# Designing an antibody Fv against a PemK/MazF family toxin

The target is a type II toxin-antitoxin system PemK/MazF family toxin from Actinomycetota: MPHRAEIWWAEVPGDKVRPVLVLTRERFIVRLHSVLVAPVTSRVRGIPTEVELTEQDGLPRACAANLDNLFTLRRERLRERIALLPAVRMDEVCRAYRFAAGC

The starting Fv, numbered sequentially along each chain: VH: QVQLQESGPGLVKPSETLSLTCTVSGGSVSSNWVSWGWIRQPPGKGLEWIGSILGTTWKTYNPSLKSRVTISVDTSKNQFSLKMNSMTAADTAVYYCAREEFIFDDEGFEIEGIYPAYWGQGTLVTVSS VL: QSALTQPPSVSGAPGQRVAISCTGSSANIGALGAVHWYQQLPRTAPKLLIYGSDKRPSGVPDRFSGSQSGTSASLVITGLQPEDEADYFCQSLVNGRNVVVFGTGTKVTVL

Here is the predicted structure of the unmutated complex.
Amino acid sequence: MPHRAEIWWAEVPGDKVRPVLVLTRERFIVRLHSVLVAPVTSRVRGIPTEVELTEQDGLPRACAANLDNLFTLRRERLRERIALLPAVRMDEVCRAYRFAAGC
Amino acid sequence: QVQLQESGPGLVKPSETLSLTCTVSGGSVSSNWVSWGWIRQPPGKGLEWIGSILGTTWKTYNPSLKSRVTISVDTSKNQFSLKMNSMTAADTAVYYCAREEFIFDDEGFEIEGIYPAYWGQGTLVTVSS
Amino acid sequence: QSALTQPPSVSGAPGQRVAISCTGSSANIGALGAVHWYQQLPRTAPKLLIYGSDKRPSGVPDRFSGSQSGTSASLVITGLQPEDEADYFCQSLVNGRNVVVFGTGTKVTVL
């Protein structure tokens, strides 16, 4: 069962496998067939819509959650949990999302 | 450095279940940035991948063997295991465990390759009445 | 499912160049497939020789090289030496999934 703020190995469109960060509000996850995710990318550009992740966050190298490229996945496509981000990191994610959405 | 050691019976009777264990040292079997696999080689023949596990839950199997194979992890012993039902003479082979590493694309962090980088020494399993 | 196709054997004299082909399809090498190579000396486990189509692990001599084009890959051994006599296997993924497929194997004989 995935939870908000978790990073998961996911099966994404095109028969690809990549890490994603779960954004869906915690109390709705069990009731929804699909969840909102941000992809984790290995190329870090240092822009306001990225949240840089490191080995301290449970990733093997520097990478970023990319809030410009949100998408939905069916819940069963989340296959193996990688990490859980603490609340302070999720505050950064929310700020990056607000920037990406123009809020 | 990561080391892998297979253990289990060298002889199995037809129709019985094979159980093999791989003990991992120099790394965690529950790591979610590599996968752990089983590969076999009949005497004098080529290599056949059996299946792999990523972390503790994501199992992937060779479609030709999937109906009779189970791979599992015991994190407390730092081991992963192979169970193969309904053994026949065709299953006589050297069985290897392996640590499989990933290759990622340059930008998207998508898996583009999985390859057995580290191998155990192998264990011969003979299926004979 | 389908094994990658390799020649059953190649041979060469010491100091010569040999090449081993690995032929797949659009479903594996042609779709996603980095190609990896393994050397198996008699009665030993396979050892990683080339990964990511052209990269050598630490300790592998530079006389071993790999390349990939289209649905095929090649392992080249230059300056062939007696200790290179072994079986060689290529390996890739099917459709970019977590399904591993090996080549049929090539025996290299040093004359």
């Amino acid at each position: 069962m995935p939870h908000r703020a978790e990073i998961w190995w996911a099966e994404v469109p095109g028969d690809k496998v990549r890490p994603v960060l779960v954004l869906t509000r915690e109390r709705f996850i069990v009731r929804l067939h699909s969840v909102l995710v941000a992809p984790v990318t290995s190329r870090v550009r240092g822009i306001p819509t990225e949240v840089e992740l490191t080995e301290q966050d449970g990733l093997p190298r520097a990478c970023a959650a990319n809030l410009d490229n949100l998408f939905t996945l069916r819940r069963e496509r989340l296959r193996e949990r990688i990490a859980l981000l603490p609340a302070v990191r999720m505050d950064e994610v929310c700020r990056a999302y607000r920037f990406a959405a123009g809020c | 450095q990561v080391q892998l050691q297979e253990s289990g019976p060298g002889l199995v009777k037809p129709s019985e279940t094979l159980s093999l264990t791989c003990t991992v040292s120099g790394g965690s079997v529950s790591s979610n940035w590599v996968s752990w696999g089983w590969i076999r080689q009949p005497p004098g023949k080529g290599l056949e991948w059996i299946g792999s596990i990523l972390g503790t839950t994501w199992k992937t199997y060779n479609p030709s063997l999937k109906s009779r194979v189970t791979i599992s992890v015991d994190t407390s012993k730092n081991q992963f295991s192979l169970k193969m039902n309904s053994m026949t003479a065709a299953d006589t082979a050297v069985y290897y465990c392996a640590r499989e590493e990933f290759i990622f694309d340059d930008e998207g962090f998508e898996i583009e390759g999985i390859y057995p980088a580290y191998w155990g020494q192998g264990t011969l399993v003979t299926v004979s009445s | 499912q389908s094994a990658l196709t390799q020649p059953p054997s190649v041979s060469g004299a010491p100091g010569q160049r040999v090449a081993i082909s690995c032929t797949g399809s659009s479903a594996n090498i042609g779709a996603l497939g980095a190609v990896h190579w393994y050397q198996q000396l008699p009665r030993t486990a396979p050892k990683l020789l080339i990964y990511g189509s052209d990269k050598r692990p630490s300790g592998v001599p530079d006389r071993f090289s790999g390349s990939q084009s289209g649905t095929s890959a090649s392992l080249v051994i230059t300056g062939l030496q007696p200790e290179d006599e072994a079986d060689y296997f290529c390996q890739s993924l099917v459709n970019g999934r977590n399904v591993v497929v090996f080549g049929t194997g090539t025996k290299v004989t040093v004359l």

All structures and binding effects here are computed predictions, not measurements.

## The heavy-chain loops

Does changing heavy Phe104 to Asn, Asp105 to Leu and Gly108 to Glu make the binder less effective?

Prediction: yes, far less. Originally Phe104 rests against target Trp9, Asp105 grazes target Ser42, and the Gly108 backbone hydrogen-bonds to target Arg18. The variant has no reliable modelled position, so the cause is unclear. The starting design remains the template, the best so far.

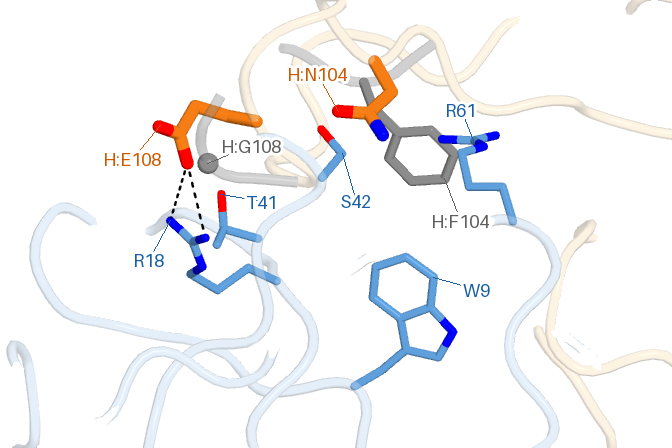
Heavy Gly108 to Glu and Phe104 to Asn near target Trp9, Arg18 and Ser42, with old side chains gray, new ones orange and target residues blue. The close-ups each come from a single predicted structure, whose polar contacts are dashed; the discussion ignores those that don't recur across predictions.

Does a design with heavy Asn32 to Glu, Thr56 to Ser and Phe102 to Tyr bind less well than the template?

Prediction: yes, much less well. Asn32 hydrogen-bonds to target Trp9, Arg81 and Ile82, the Thr56 backbone to target Glu80, and Phe102 lies against Trp9. The new complex is too uncertain to read, though Glu32 might be repelled by nearby Glu80.

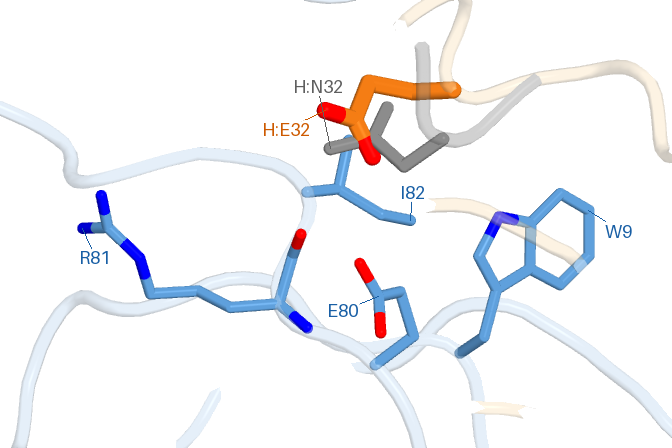
Heavy Asn32 to Glu beside target Trp9, Glu80, Arg81 and Ile82.

## Heavy CDR-H2, CDR-H3 and the light-chain loops

What do heavy Leu54 to Gly, heavy Phe109 to Pro and light Arg97 to Phe mean for target engagement?

Prediction: probably much weaker engagement, with no dependable binding mode. In the template, Leu54 contacts target Trp9 and Glu80, Phe109 nestles among target Pro19, Val40, Thr41, Ser42, Arg61 and Cys63, and Arg97 forms a salt bridge with target Asp15. Lost packing and lost charge could both contribute.

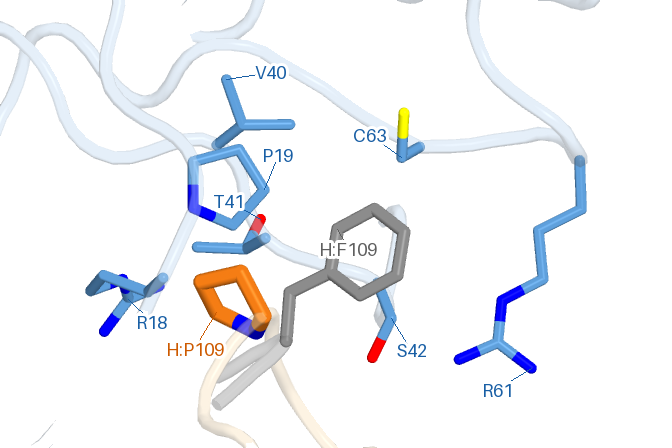
Heavy Phe109 to Pro, laid onto the template's pose, near target Pro19, Val40 and Cys63.

Do heavy Leu54 to Ala and light Arg97 to Lys reduce affinity?

Prediction: yes, greatly, and the binder's placement is again uncertain. Alanine may be too short to reach target Trp9, while lysine keeps the charge but lacks arginine's broad hydrogen-bonding group for target Asp15. Either could be responsible.

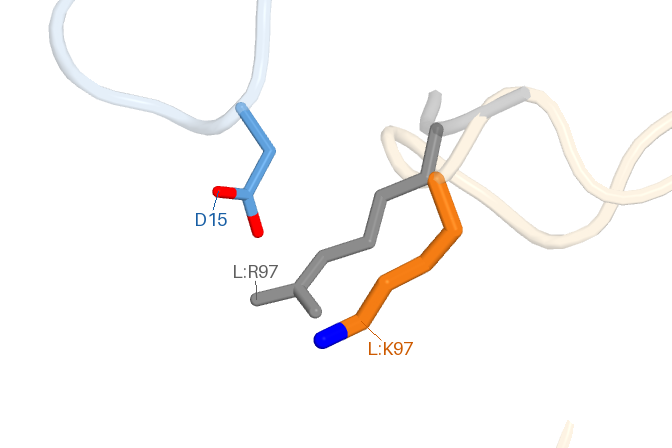
Light Arg97 to Lys beside target Asp15.

Do heavy Gly55 to Ile, heavy Gly108 to Ser and light Gly96 to Ala render the binder less effective?

Prediction: yes, by a wide margin. Ile55 and Ala96 turn glancing contacts into closer ones, with target Glu80 and Asp15 respectively, and Ser108 keeps the backbone bond to target Arg18. Heavy Trp58 leaves target Glu11, and hydrogen bonds to target Ser42 rearrange. These contacts hardly explain the drop, but replacing glycines can strain a loop.

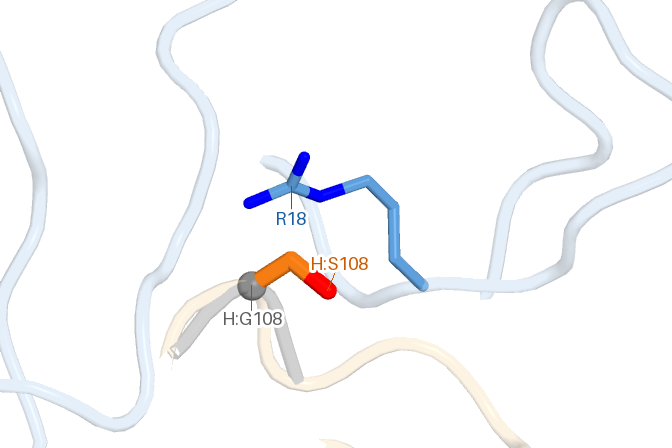
Heavy Gly108 to Ser beside target Arg18.

Does the design with heavy Phe109 to His and light Val94 to Ile bind less well?

Prediction: yes, far less well, and no trustworthy complex emerges. Val94 has no stable target contact, so suspicion falls on position 109, where a smaller, polar ring may suit the pocket around target Pro19 and Val40 poorly.

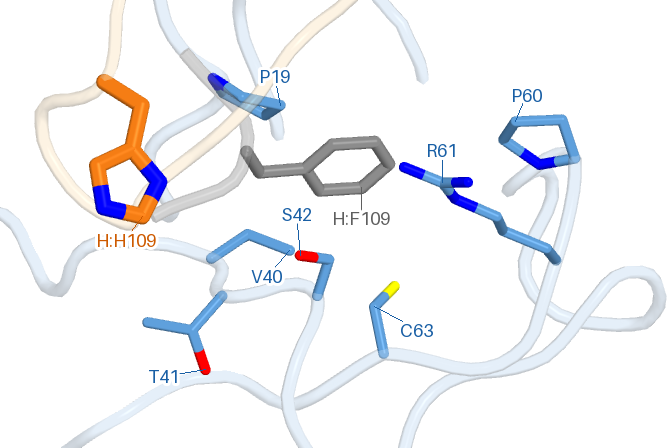
Heavy Phe109 to His, overlaid on the template's pose, among target Pro19, Val40, Pro60 and Cys63.

How do heavy Phe104 to Leu, Glu107 to Asp and Gly108 to Thr affect engagement?

Prediction: probably stronger engagement, and this design becomes the template. Leu104 only brushes target Trp9. The shorter Asp107 loses the salt bridge to target Arg43 but keeps backbone bonds with target Ser42 and Arg43, and Thr108 keeps its own to target Arg18. Heavy Asp105 gains a backbone bond to Ser42, while heavy Glu110 loses its salt bridge to Arg18. The gain has no obvious source in these contacts, but position 108 evidently need not be glycine.

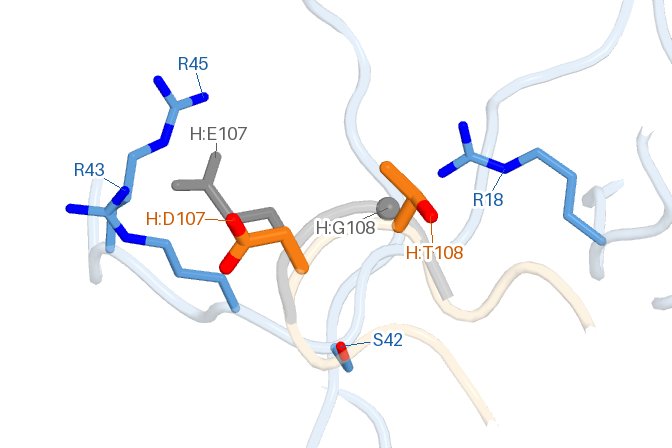
Heavy Glu107 to Asp and Gly108 to Thr near target Arg18, Ser42 and Arg43.

Do heavy Glu110 to Arg, light Ala31 to Pro and light Leu32 to Trp lower affinity?

Prediction: yes, sharply. Trp32 now engages target Lys16, which Pro31 merely skims. Glu110 lies against target Lys16 and Arg18; its replacement gains a salt bridge to target Asp15 but brings positive charge close to Arg18. Backbone bonds from heavy Asp105 and Thr108 also disappear. Repulsion plausibly outweighs the new contacts.

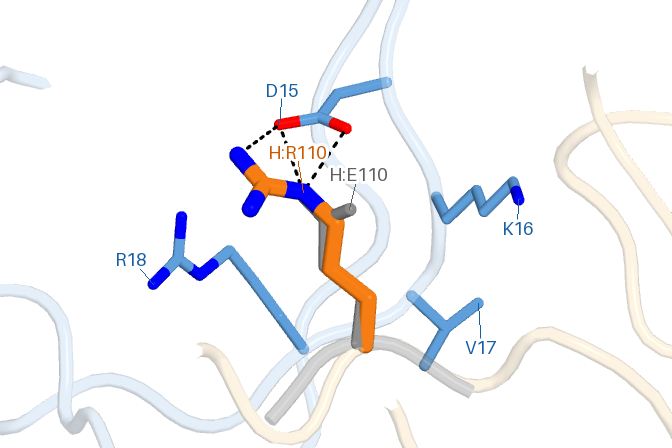
Heavy Glu110 to Arg among target Asp15, Lys16 and Arg18.

Do heavy Lys59 to Asp, Phe109 to Tyr and Glu110 to Trp make the binder less effective?

Prediction: yes, much less, with no reliable placement. Lys59 scarcely reaches target Arg79 in the template. Tyrosine may crowd the Phe109 pocket with its hydroxyl, and tryptophan removes the negative charge beside target Lys16 and Arg18, but their effects cannot be separated.

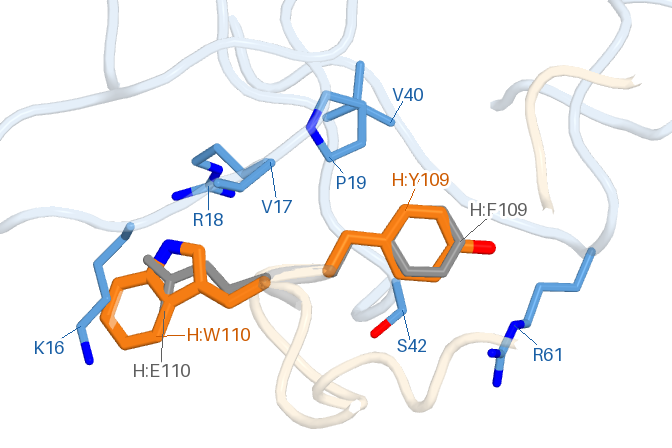
Heavy Phe109 to Tyr and Glu110 to Trp near target Lys16, Arg18, Pro19 and Val40.

## Heavy position 58 and its surroundings

Does the design with heavy Asn32 to Ser and Trp58 to Phe bind less well than the template?

Prediction: no, it binds better, and both substitutions carry forward. Ser32 keeps the backbone bond to target Trp9, loses the bond to target Arg81 and sits against target Glu80 and Ile82. Phe58 gives up Trp9 and Glu80 but still covers target Glu11, Val17 and Arg79. Heavy Glu110 regains its salt bridge with target Arg18, although heavy Phe102 leaves Trp9 and some bonds to target Ser42 lapse. Smaller side chains may let the loops settle more comfortably.

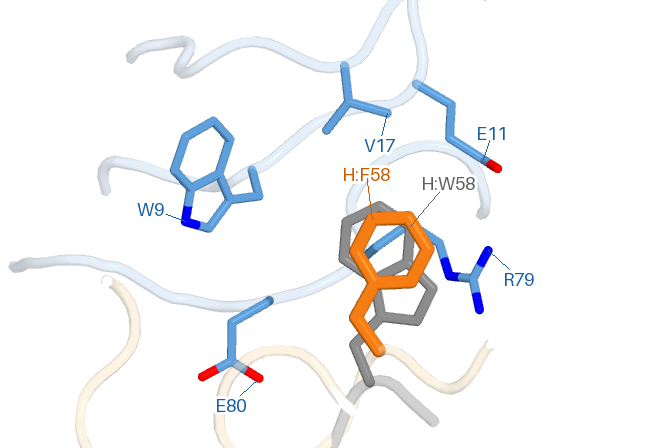
Heavy Trp58 to Phe among target Trp9, Glu11, Val17, Arg79 and Glu80.

What follows for engagement from heavy Phe58 to Met, Asp106 to Asn and Glu110 to Thr?

Prediction: probably weaker engagement. Met58 loses target Glu11, and Thr110 keeps target Lys16 but loses Arg18 and its salt bridge. Asn106 adds a backbone bond to target Ser42, apparently too little to replace the ring and the charge.

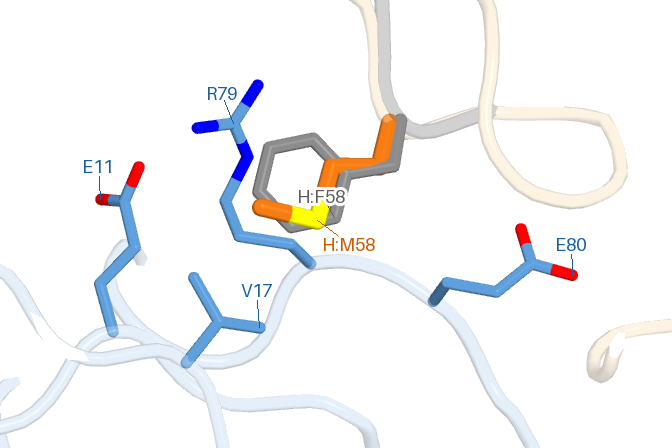
Heavy Phe58 to Met near target Glu11, Val17 and Arg79.

Do heavy Lys59 to Pro and light Asn95 to Ser reduce affinity?

Prediction: no, they leave it about the same, and the template stands. Position 59 still only grazes target Arg79, and position 95 trades a faint contact with target Asp15 for one with Lys16. Heavy Phe102 returns to target Trp9 without evident benefit. Such peripheral positions seem tolerant of these substitutions.

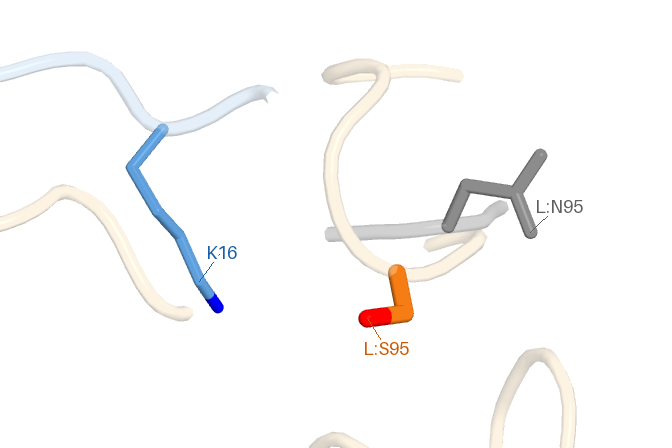
Light Asn95 to Ser beside target Lys16.

Do heavy Phe58 to Leu and light Arg97 to Asn render the binder less effective?

Prediction: yes, less effective. Leu58 holds target Arg79 but loses Glu11 and Val17, and neutral Asn97 cannot form the salt bridge with target Asp15. As with methionine, a side chain without a flat ring seems to cover less of the patch at position 58.

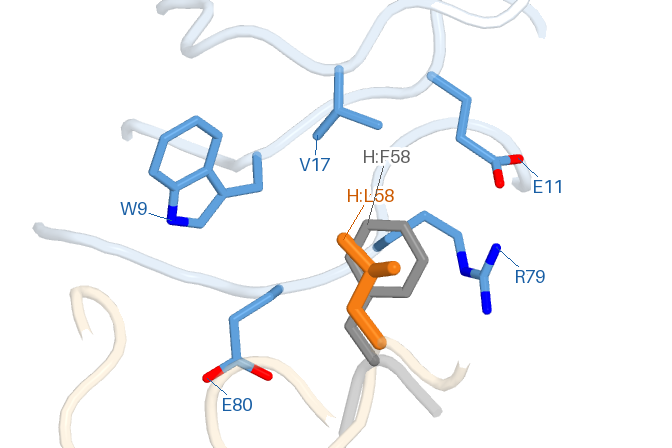
Heavy Phe58 to Leu near target Glu11, Val17 and Arg79.

Does the design with heavy Leu54 to Asn and Phe58 to Gly bind less well?

Prediction: yes, far less well. Asn54 keeps target Glu80 but loses Trp9, and Gly58 abandons nearly all the ring's contacts. New contacts elsewhere, including a hydrogen bond from heavy Thr60 to target Arg79, apparently cannot offset the missing hydrophobic surface.

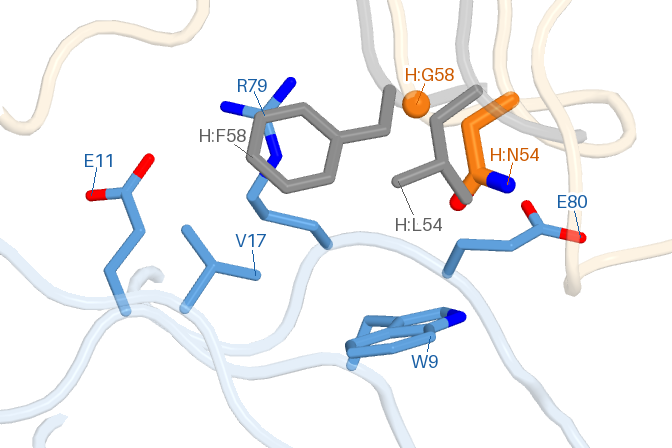
Heavy Phe58 to Gly and Leu54 to Asn near target Trp9, Val17, Arg79 and Glu80.

## Around target Trp9

How do heavy Trp33 to Phe, heavy Phe102 to Leu and light Val100 to Leu bear on engagement?

Prediction: probably stronger engagement, making this the new template. Phe33 loses tryptophan's hydrogen bond to target Gly58 but stays against target Trp9, Leu59, Pro60 and Ile82. Leu102 presses on Trp9, which Phe102 only brushed, and Leu100 has no lasting target contact. Heavy Ser32 gains hydrogen bonds to target Glu80 and Arg81, while some packing elsewhere shifts. A closer fit around Trp9 is plausible, though no single substitution can take the credit.

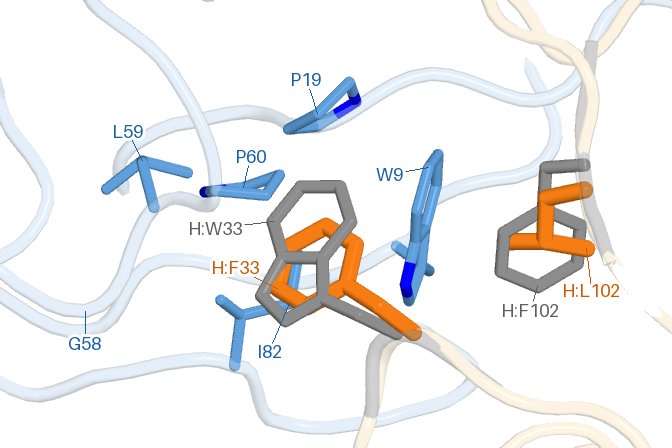
Heavy Trp33 to Phe and Phe102 to Leu near target Trp9, Leu59, Pro60 and Ile82.

## What the target wants

This last design is the best overall, predicted to bind far better than the start through a confidently modelled interface: VH: QVQLQESGPGLVKPSETLSLTCTVSGGSVSSSFVSWGWIRQPPGKGLEWIGSILGTTFKTYNPSLKSRVTISVDTSKNQFSLKMNSMTAADTAVYYCAREELILDDDTFEIEGIYPAYWGQGTLVTVSS VL: QSALTQPPSVSGAPGQRVAISCTGSSANIGALGAVHWYQQLPRTAPKLLIYGSDKRPSGVPDRFSGSQSGTSASLVITGLQPEDEADYFCQSLVNGRNVLVFGTGTKVTVL

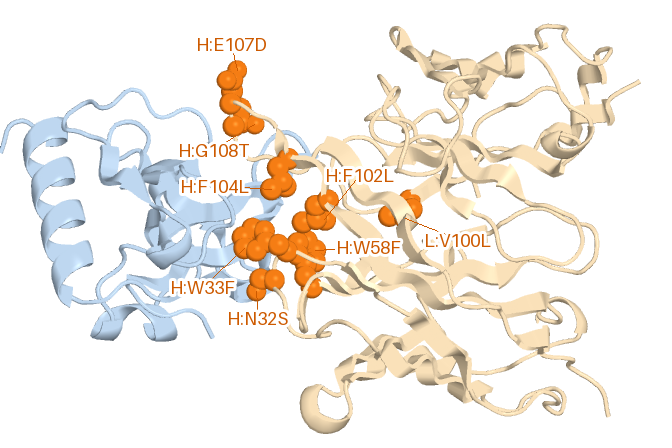
The final complex, with the target pale blue, the binder pale orange and side chains that differ from the start as orange spheres.

The predictions favor a hydrophobic collar around target Trp9, built from heavy Phe33, Leu54, Phe58, Leu102, Leu104, Phe109 and Ile111. Bigger is not always better: phenylalanine replaces tryptophan at 33 and 58, and leucine replaces phenylalanine at 102 and 104. Position 58 nevertheless appears to need a ring, and 109 a plain phenyl group for the pocket at target Pro19, Val40 and Cys63.

Around this core, they favor small polar residues at heavy 32, 56 and 57 to hydrogen-bond near target Glu80, and a CDR-H3 backbone that bonds to target Val17, Arg18, Ser42 and Arg43. Charges should be complementary, with heavy Glu110 facing target Arg18 and light Arg97 facing target Asp15.

Substitutions were always combined, so the warnings are inferences: avoid small or polar residues at heavy 54, removing the ring at 58, replacing Phe109 or light Arg97, and neutralizing or reversing the charge at heavy 110.